User: The target is copper resistance protein NlpE from Flavobacteriaceae, and the binder is a nanobody.
Target sequence: MKKILVSALLICGFSSCAQELTCADFKTGEFLIPADSLNAQSFKVTRKDGQQIELDEKGDETLVDIKYKDDCNYILTYNENSKNLDELARYINASGGIRVEVLKIEGDTLTYSGVIENDSLRYEMPGKLVKLK
Starting nanobody, the first template: QVKLQESGGGLVQPGESLTLSCAVSVRINEDYVLGWYRQAPGKQREMVASINSDGGTRYLDSVKGRFTVSRDNTKNTVKLQMNSLKPEDTAIYYCNAIDTANGELNMYWGQGTQVTVSS

Predicted structure:
Amino acid sequence: MKKILVSALLICGFSSCAQELTCADFKTGEFLIPADSLNAQSFKVTRKDGQQIELDEKGDETLVDIKYKDDCNYILTYNENSKNLDELARYINASGGIRVEVLKIEGDTLTYSGVIENDSLRYEMPGKLVKLK
Amino acid sequence: QVKLQESGGGLVQPGESLTLSCAVSVRINEDYVLGWYRQAPGKQREMVASINSDGGTRYLDSVKGRFTVSRDNTKNTVKLQMNSLKPEDTAIYYCNAIDTANGELNMYWGQGTQVTVSS
Repeated sequence: MKKILVSALLICGFSSCAQELTCADFKTGEFLIPADSLNAQSFKVTRKDGQQIELDEKGDETLVDIKYKDDCNYILTYNENSKNLDELARYINASGGIRVEVLKIEGDTLTYSGVIENDSLRYEMPGKLVKLK
Repeated sequence: QVKLQESGGGLVQPGESLTLSCAVSVRINEDYVLGWYRQAPGKQREMVASINSDGGTRYLDSVKGRFTVSRDNTKNTVKLQMNSLKPEDTAIYYCNAIDTANGELNMYWGQGTQVTVSS
């Protein structure tokens, strides 16, 4: 009896202590794209009003537009006004951008699958987005 | 590191033909999408033709029916046959390779070859 009551009462209420994030929580705010096999360096990401600003370790910014199909499914395209737009980014845009599907959210970490596809190529890039604020 | 070297550019009259060739420094395999881009003075680089490992091709609308891309995996070459050339086709032509091996996405460029169609 005392053991069960102490365990139940000492564990914070689920809504107060264990707040589960959803796809909507990743639409606005500050995030980290950690380094992986595709990107040797990490990127700081700011999302606001359907835009994503990616900041690399050298301080160079890349502007990305986000078009949501729903909170968990969206298309990324590189903004043509971005200073550092390269030919790979232009190729990706000409293919219709990167189609992103959120696969899971664990704590503050969103795992996604991004797909670049045209008549010549289908390329899948997995990744993670870590919520900072 | 993949290196690409174009050849076959030059000066021609309208209606004439040229064949561009691109030597690829590594064995071409199923992980490569190969193609040709061009850049005219003051313009953005644009895709002209591409060919995937299955032989599927794509063409810029303005060159369809006049240009043919091909690849020879045993000779590590990509070719662009350009027929019925027009002054509007004047540009630097670049060989391009997209490598998807090992879960990466890498894009490689040649140094370019000039094609000039007199006006």
Every structure and every binding outcome discussed here is predicted from modeled complexes of target and binder; none is measured. The first trial makes two mutations in the binder's CDR3 loop: tyrosine in place of Gly103 and threonine in place of Leu105. How does it fare?

Model: The calculation strongly disfavors the pair, so the template stays as it is. In the template, the backbone of Gly103 hydrogen-bonds to the target's Tyr123, while Leu105 packs against the target's Leu88 and Tyr123. The variant has no reliable modeled placement, so its new contacts can't be read. Threonine is smaller and more polar than leucine, which may suit this greasy patch poorly, but the trial doesn't separate the two mutations.

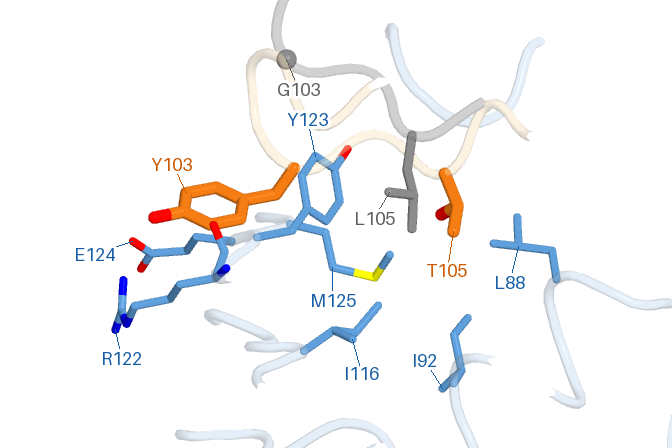
Tyrosine in place of Gly103 and threonine in place of Leu105, laid onto the earlier pose near the target's Leu88 and Tyr123, with old side chains gray, new ones orange and target residues blue. Dashes in these pictures mark polar contacts in a single prediction; the description keeps to bonds found in a majority of the models.

User: The next trial puts asparagine in place of Gly56 in CDR2, and, in CDR3, leucine in place of Ile98 and glutamine in place of Glu104. What happens?

Model: This set is favored by the calculation, and all three mutations enter the template. Gly56 has no lasting contact, and Asn56 only grazes the target's Asp119 and Ser120. Leu98 stays against the target's Tyr91, as Ile98 did. The clearest change is at 104: Glu104 has only slight contact with the target, whereas Gln104 hydrogen-bonds through its side chain to the backbone of the target's Leu38 and through its own backbone to Tyr123. Glutamine is about as large as glutamate but uncharged, which may help here. The binder's Asn52 also gains a hydrogen bond to the backbone of Ser120. No single mutation can claim the gain.

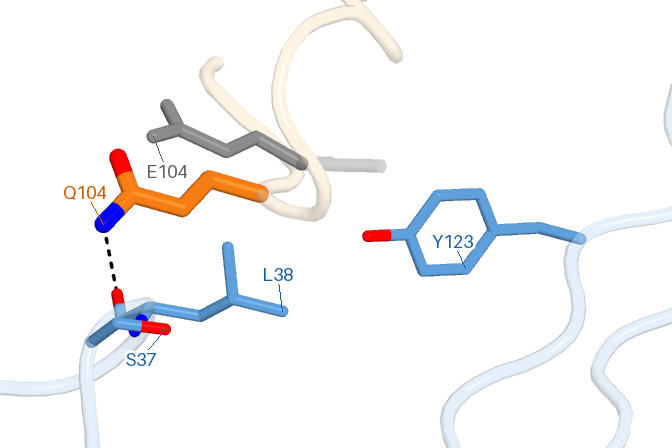
Glutamine in place of Glu104, beside the target's Ser37, Leu38 and Tyr123.

User: From that template, a trial combines isoleucine in place of Val33 in CDR1 with two CDR2 mutations, phenylalanine in place of Ser50 and valine in place of Arg58. Does the larger, greasier surface pay?

Model: No, the set is strongly disfavored. Ile33 touches the target's Ser120 as well as Leu121, and Val58 rests on Asn118, Asp119 and Ser120, though it gives up Arg58's hydrogen bond to the backbone of the target's Ala94. Phe50 turns to the target's Tyr91 and loses the hydrogen bond that Ser50 makes to Ser120. Phenylalanine has no hydroxyl to replace it, a likely part of the cost. The template is unchanged.

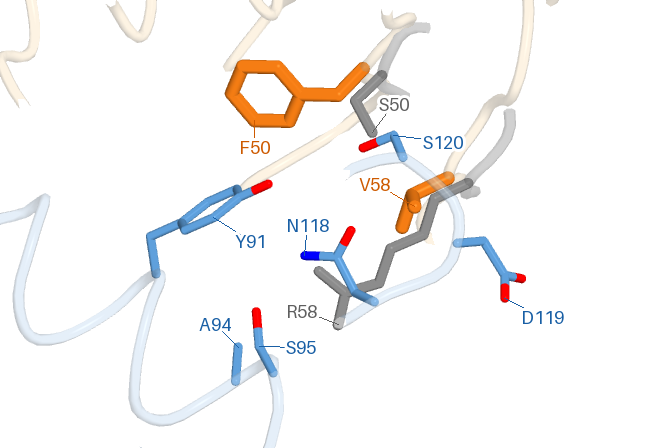
Phenylalanine in place of Ser50 and valine in place of Arg58, near the target's Tyr91, Asn118 and Ser120.

User: What about glutamine in place of Val33, together with histidine in place of Met107 in CDR3?

Model: The calculation comes down heavily against this trial, and the template stands. Val33 packs on the target's Leu121, and Met107 covers Glu87, Leu88 and Tyr91 on the target's helix. With the mutations, the model finds no dependable placement. Both replace a hydrophobic side chain with a more polar one, which may weaken the packing, though either could be responsible.

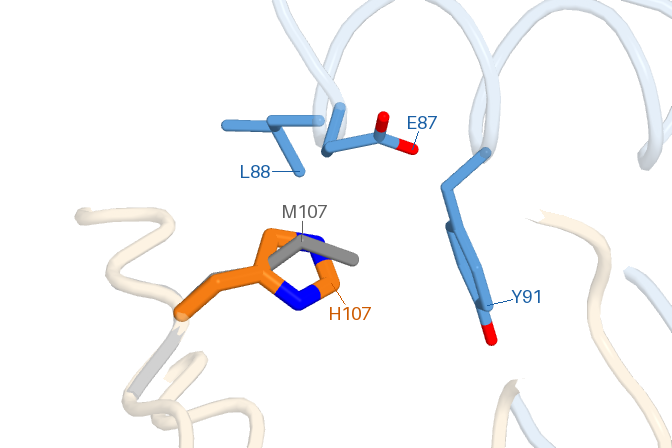
Histidine in place of Met107, laid onto the earlier pose beside the target's Glu87, Leu88 and Tyr91.

User: The next trial makes four mutations: leucine in place of Thr57 and proline in place of Arg58 in CDR2, then threonine in place of Leu98 and leucine in place of Gly103 in CDR3.

Model: That combination is strongly disfavored, and none of it is kept. Thr57 makes only slight contact with the target's Asp119, but the other three positions do more: Arg58 reaches Ala94, Asn118 and Asp119, Leu98 packs on Tyr91, and Gly103 offers its backbone to Tyr123. No trustworthy pose shows what replaces these contacts. Threonine probably covers Tyr91 less well than leucine, but with four mutations at once the cause stays open.

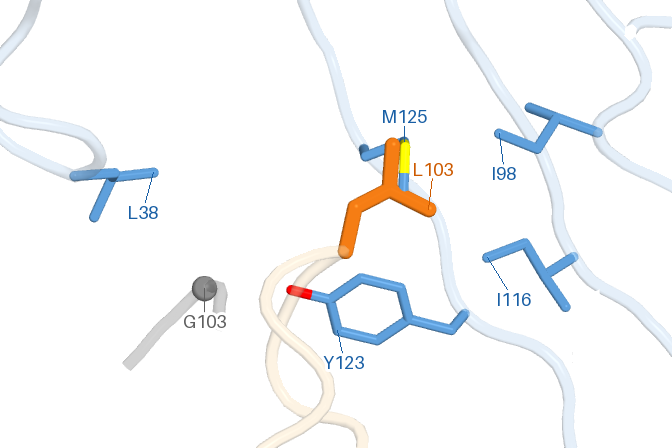
Leucine in place of Gly103, laid onto the earlier pose near the target's Leu38, Ile116 and Tyr123.

User: Now two CDR2 mutations: threonine in place of Ser50 and isoleucine in place of Arg58. How do they score together?

Model: They are favored, and both join the template. Thr50 keeps the hydrogen bond to the target's Ser120, as expected of a side chain that still carries a hydroxyl. Ile58 loses the arginine's hydrogen bond to Ala94 but packs on Asn118, Asp119 and Ser120. The backbone of the binder's Asn56 also gains a hydrogen bond to Ser120. The trial doesn't show which mutation matters more.

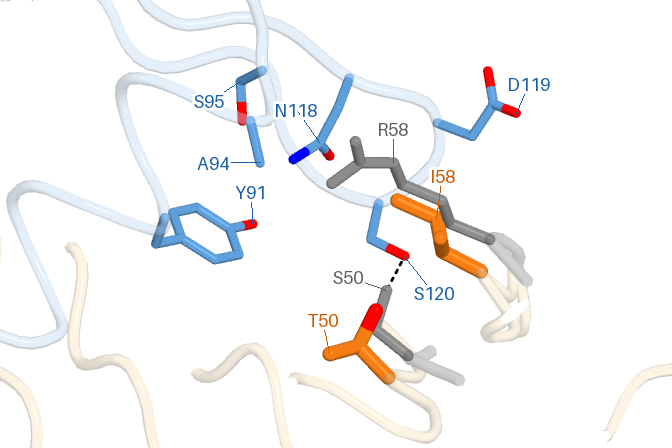
Threonine in place of Ser50 and isoleucine in place of Arg58, near the target's Ala94, Asn118, Asp119 and Ser120.

User: Next come valine in place of Thr50, serine in place of Thr100 and alanine in place of Gly103. These look like small changes. Are they tolerated?

Model: Not according to the calculation, which strongly disfavors them, so the template is retained. Thr50 hydrogen-bonds to the target's Ser120, Thr100 packs on Tyr123, and Gly103 hydrogen-bonds to Tyr123 through its backbone. The variant's pose is too uncertain to compare. Valine is close to threonine in size but lacks the hydroxyl, so losing the bond to Ser120 is a plausible contributor.

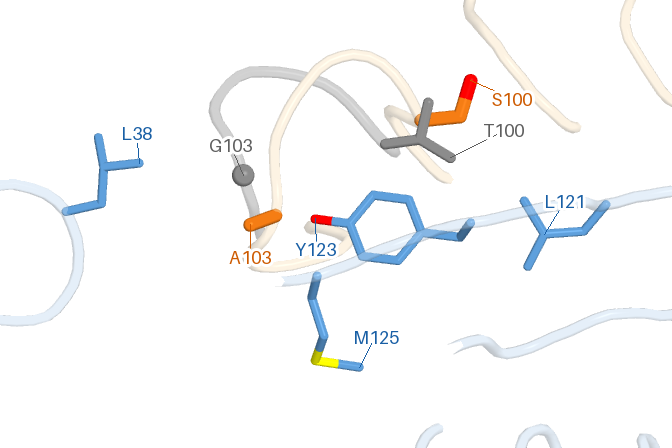
Serine in place of Thr100 and alanine in place of Gly103, laid onto the earlier pose near the target's Leu121 and Tyr123.

User: And valine in place of Thr100 with phenylalanine in place of Leu105?

Model: This pair is disfavored, though less severely than the last set, and the template holds. Val100 still packs on the target's Tyr123. Phe105 spreads further than Leu105, touching Leu88, Tyr91, Ile92, Ile116 and Tyr123. Meanwhile, Asn56 loses its backbone hydrogen bond to Ser120, and Gln104 loses its side-chain bond to the backbone of Leu38. The added hydrophobic contact perhaps fails to repay those polar losses.

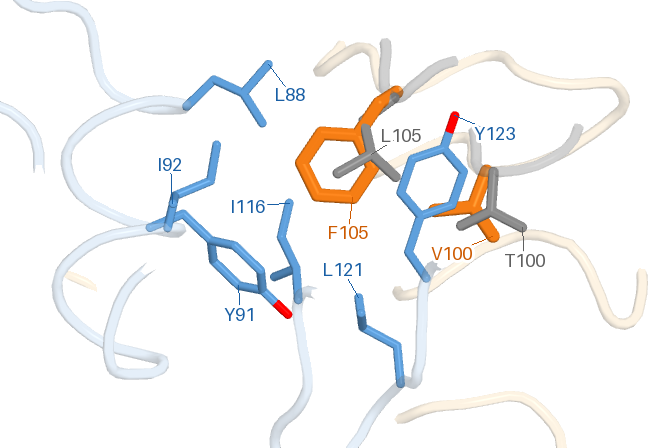
Valine in place of Thr100 and phenylalanine in place of Leu105, among the target's Leu88, Tyr91, Ile116 and Tyr123.

User: The next trial has valine in place of Thr50, alanine in place of Asn52, tyrosine in place of Leu98 and tryptophan in place of Asn102.

Model: Strongly disfavored again, with no change to the template. Thr50 and Asn52 both hydrogen-bond to the target's Ser120, Asn52 through its side chain to the backbone there. Leu98 packs on Tyr91, and Asn102 makes only marginal contact with Leu38. The variant can't be placed with confidence. Valine and alanine can't make side-chain hydrogen bonds, so the hold on Ser120 may suffer, but the two CDR3 mutations could matter as well.

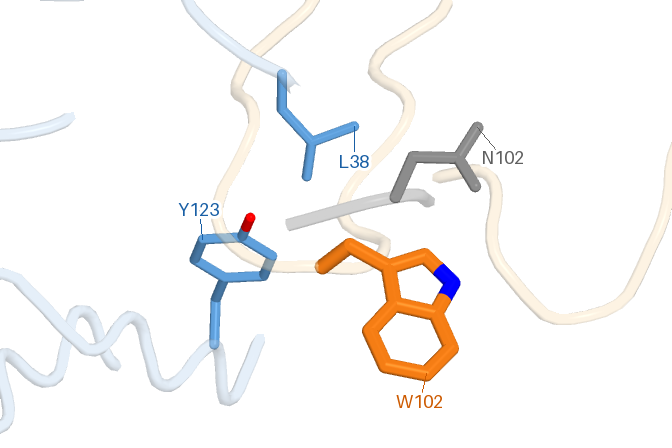
Tryptophan in place of Asn102, laid onto the earlier pose beside the target's Leu38 and Tyr123.

User: What do leucine in place of Val33, serine in place of Asn56 and serine in place of Thr100 do?

Model: The calculation strongly disfavors the three together, and the template carries on unaltered. Leu33 keeps contact with the target's Ser120 but loses Leu121. Ser56 has no lasting contact, so the backbone hydrogen bond from Asn56 to Ser120 disappears. Ser100 remains on Tyr123, while the binder's Ile58 loses Asn118. The result fits a looser grip around Ser120, though the contacts can't say which mutation causes it.

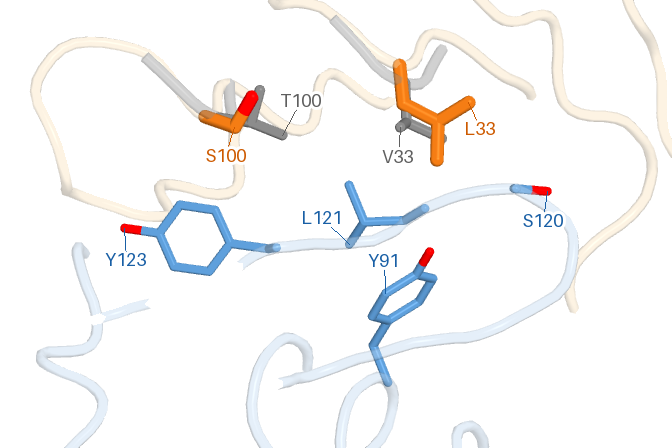
Leucine in place of Val33 and serine in place of Thr100, near the target's Ser120, Leu121 and Tyr123.

User: Four more: methionine in place of Leu34 in CDR1, serine in place of Thr50, and, in CDR3, glycine in place of Ala101 and arginine in place of Asn106.

Model: The calculation favors this set, and all four mutations go into the template. Ser50, the residue found in the starting design, keeps the hydrogen bond to the target's Ser120. Positions 34, 101 and 106 have no lasting target contact before or after. The contacts therefore don't explain the gain.

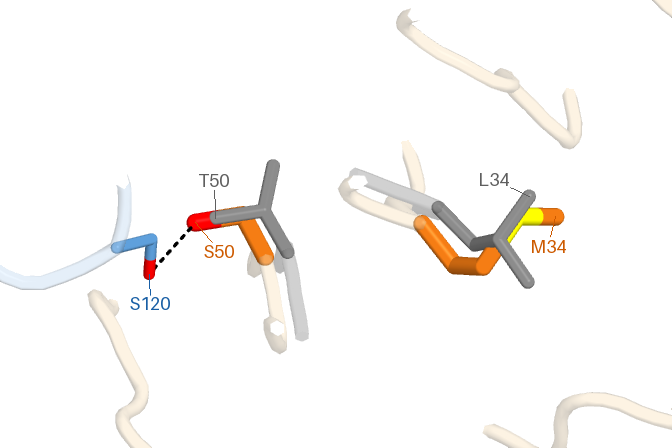
Methionine in place of Leu34 and serine in place of Thr50, with the target's Ser120.

User: How about aspartate in place of Asn56, lysine in place of Leu98, arginine in place of Thr100 and glutamine in place of Leu105?

Model: This trial is strongly disfavored, and the template remains. Leu98 packs on the target's Tyr91 and Leu105 on Leu88 and Tyr123, while Thr100 also lies against Tyr123 and the backbone of Asn56 bonds to Ser120. No reliable pose emerges for the variant. Placing charged lysine and polar glutamine where leucines pack is a likely problem, but the four effects can't be separated.

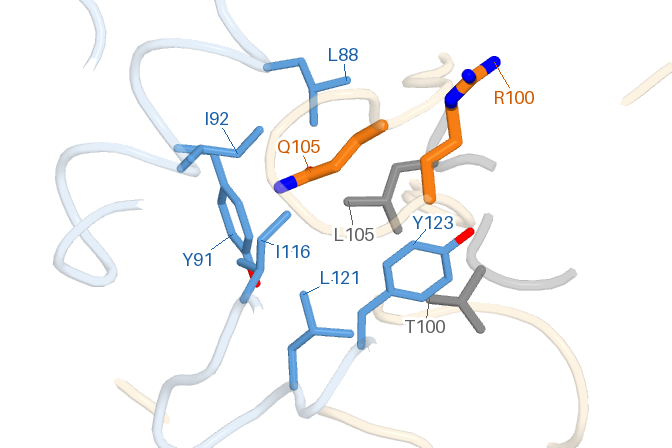
Arginine in place of Thr100 and glutamine in place of Leu105, laid onto the earlier pose near the target's Leu88, Leu121 and Tyr123.

User: Next, arginine in place of Ile58, isoleucine in place of Thr100 and glycine in place of Gln104.

Model: These are disfavored, by a plain rather than a large margin, and are dropped. Arg58 regains the hydrogen bond to the backbone of the target's Ala94 but keeps only Asn118 of the isoleucine's packing. Ile100 reaches Leu121 as well as Tyr123, and Gly104 retains the backbone bond to Tyr123. Elsewhere, the backbone hydrogen bonds from Asn56 to Ser120 and from Gly103 to Tyr123 vanish, which may outweigh the gains.

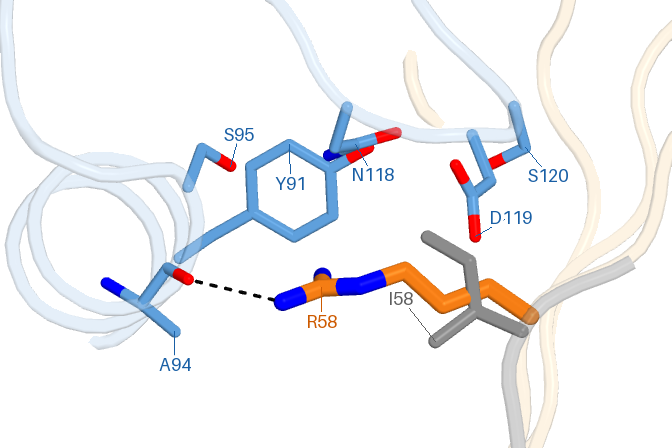
Arginine in place of Ile58, near the target's Ala94, Asn118, Asp119 and Ser120.

User: Then isoleucine in place of Val33, leucine in place of Ile58, tyrosine in place of Thr100 and phenylalanine in place of Leu105?

Model: The set is strongly disfavored, despite several new contacts, and the template is kept. Ile33 adds the target's Leu121, and Phe105 adds Ile116 and Leu121. The binder's Arg45 gains a salt bridge to Glu87, and Asn56 a side-chain hydrogen bond to the backbone of Asp119. Against that, Leu58 keeps only Asn118, Tyr100 shifts from Tyr123 to Leu121, and Gln104 loses its backbone bond to Tyr123. The two larger aromatic side chains may crowd this area, but the contacts alone don't settle the matter.

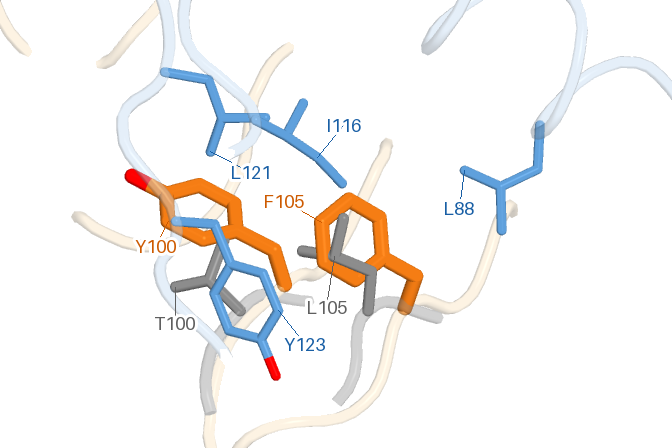
Tyrosine in place of Thr100 and phenylalanine in place of Leu105, near the target's Leu88, Ile116, Leu121 and Tyr123.

User: And methionine in place of Thr57, leucine in place of Ile58, valine in place of Thr100 and threonine in place of Leu105?

Model: Here too the verdict is strongly disfavored, and the template doesn't change. Thr57 only brushes the target's Asp119 and Ser120. Ile58 packs on Asn118, Asp119 and Ser120, Thr100 on Tyr123, and Leu105 on Leu88 and Tyr123. The variant's own contacts can't be modeled with confidence. Threonine again offers less hydrophobic surface than leucine at 105, one possible reason among four mutations.

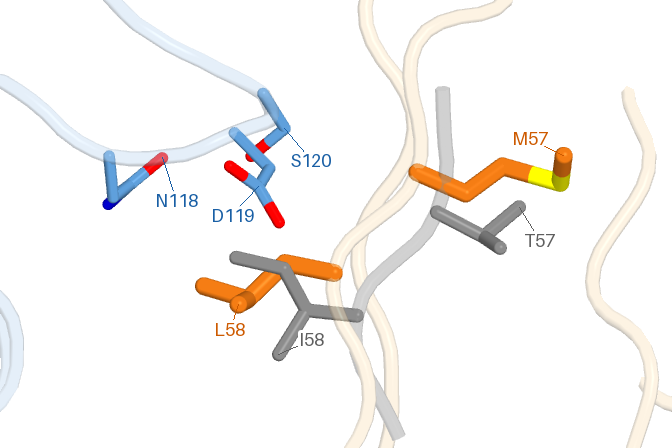
Methionine in place of Thr57 and leucine in place of Ile58, beside the target's Asn118, Asp119 and Ser120.

User: What of glycine in place of Ser50, aspartate in place of Asn56, glutamate in place of Leu98 and aspartate in place of Asn102?

Model: The calculation strongly disfavors this group, and the template stays put. Ser50 and the backbone of Asn56 hydrogen-bond to the target's Ser120, Leu98 packs on Tyr91, and Asn102 is at most a light neighbor of Leu38. The variant yields no dependable pose. Three added negative charges may sit badly near a surface that includes the target's Asp119 and Glu87, though the loss of the serine side chain is mixed in.

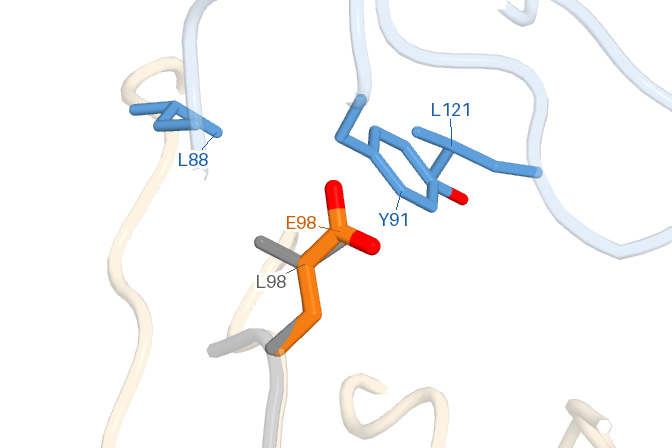
Glutamate in place of Leu98, laid onto the earlier pose near the target's Leu88, Tyr91 and Leu121.

User: Which design stands as the overall best, and how does it compare with the start?

Model: It is the template formed by the second, sixth and eleventh trials, and the calculation strongly favors it over the starting design. It differs by Met34, Asn56, Ile58, Leu98, Gly101, Gln104 and Arg106; position 50 is serine, as at the start.
Best design: QVKLQESGGGLVQPGESLTLSCAVSVRINEDYVMGWYRQAPGKQREMVASINSDGNTIYLDSVKGRFTVSRDNTKNTVKLQMNSLKPEDTAIYYCNALDTGNGQLRMYWGQGTQVTVSS

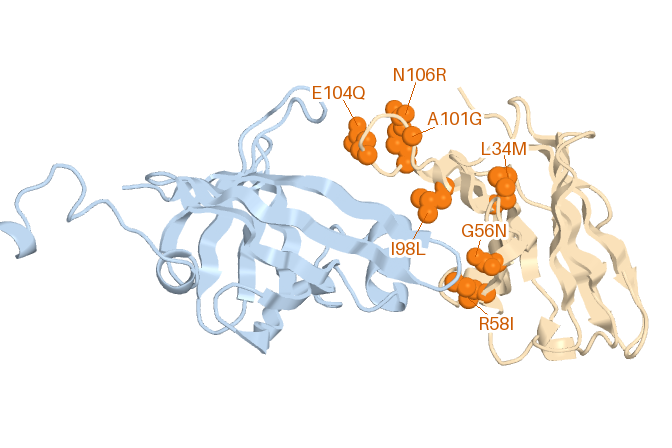
The whole complex, with the target pale blue, the binder pale orange and the side chains that differ from the start shown as orange spheres.

User: So what does this target want from a binder?

Model: The predictions favor a polar grip on the target's Ser120 beside hydrophobic packing on Leu88, Tyr91 and Tyr123. For the first, position 50 needs a small side chain with a hydroxyl: serine and threonine appear in favored designs, while phenylalanine, valine and glycine appear only in disfavored sets. Asn52 and the backbone of Asn56 also hold Ser120, so both asparagines are worth keeping. At 58, isoleucine packs well on Asn118, Asp119 and Ser120; arginine is workable in the earlier designs, but its return comes in a disfavored set.

For the packing, leucine suits 98 and 105, and methionine suits 107. Polar or charged replacements there look risky, and so do larger aromatics at 98 and 105. Val33 and Thr100 are best left alone, since every set that changes either is disfavored. Gly103 contributes through its backbone, and every set that adds a side chain there fares badly. Gln104 is preferred over glutamate and glycine in the sets tried.

Most of these lessons come from mutations made together, so they are leanings rather than proofs. The benefit of the set containing Met34, Gly101 and Arg106 remains unexplained by contacts.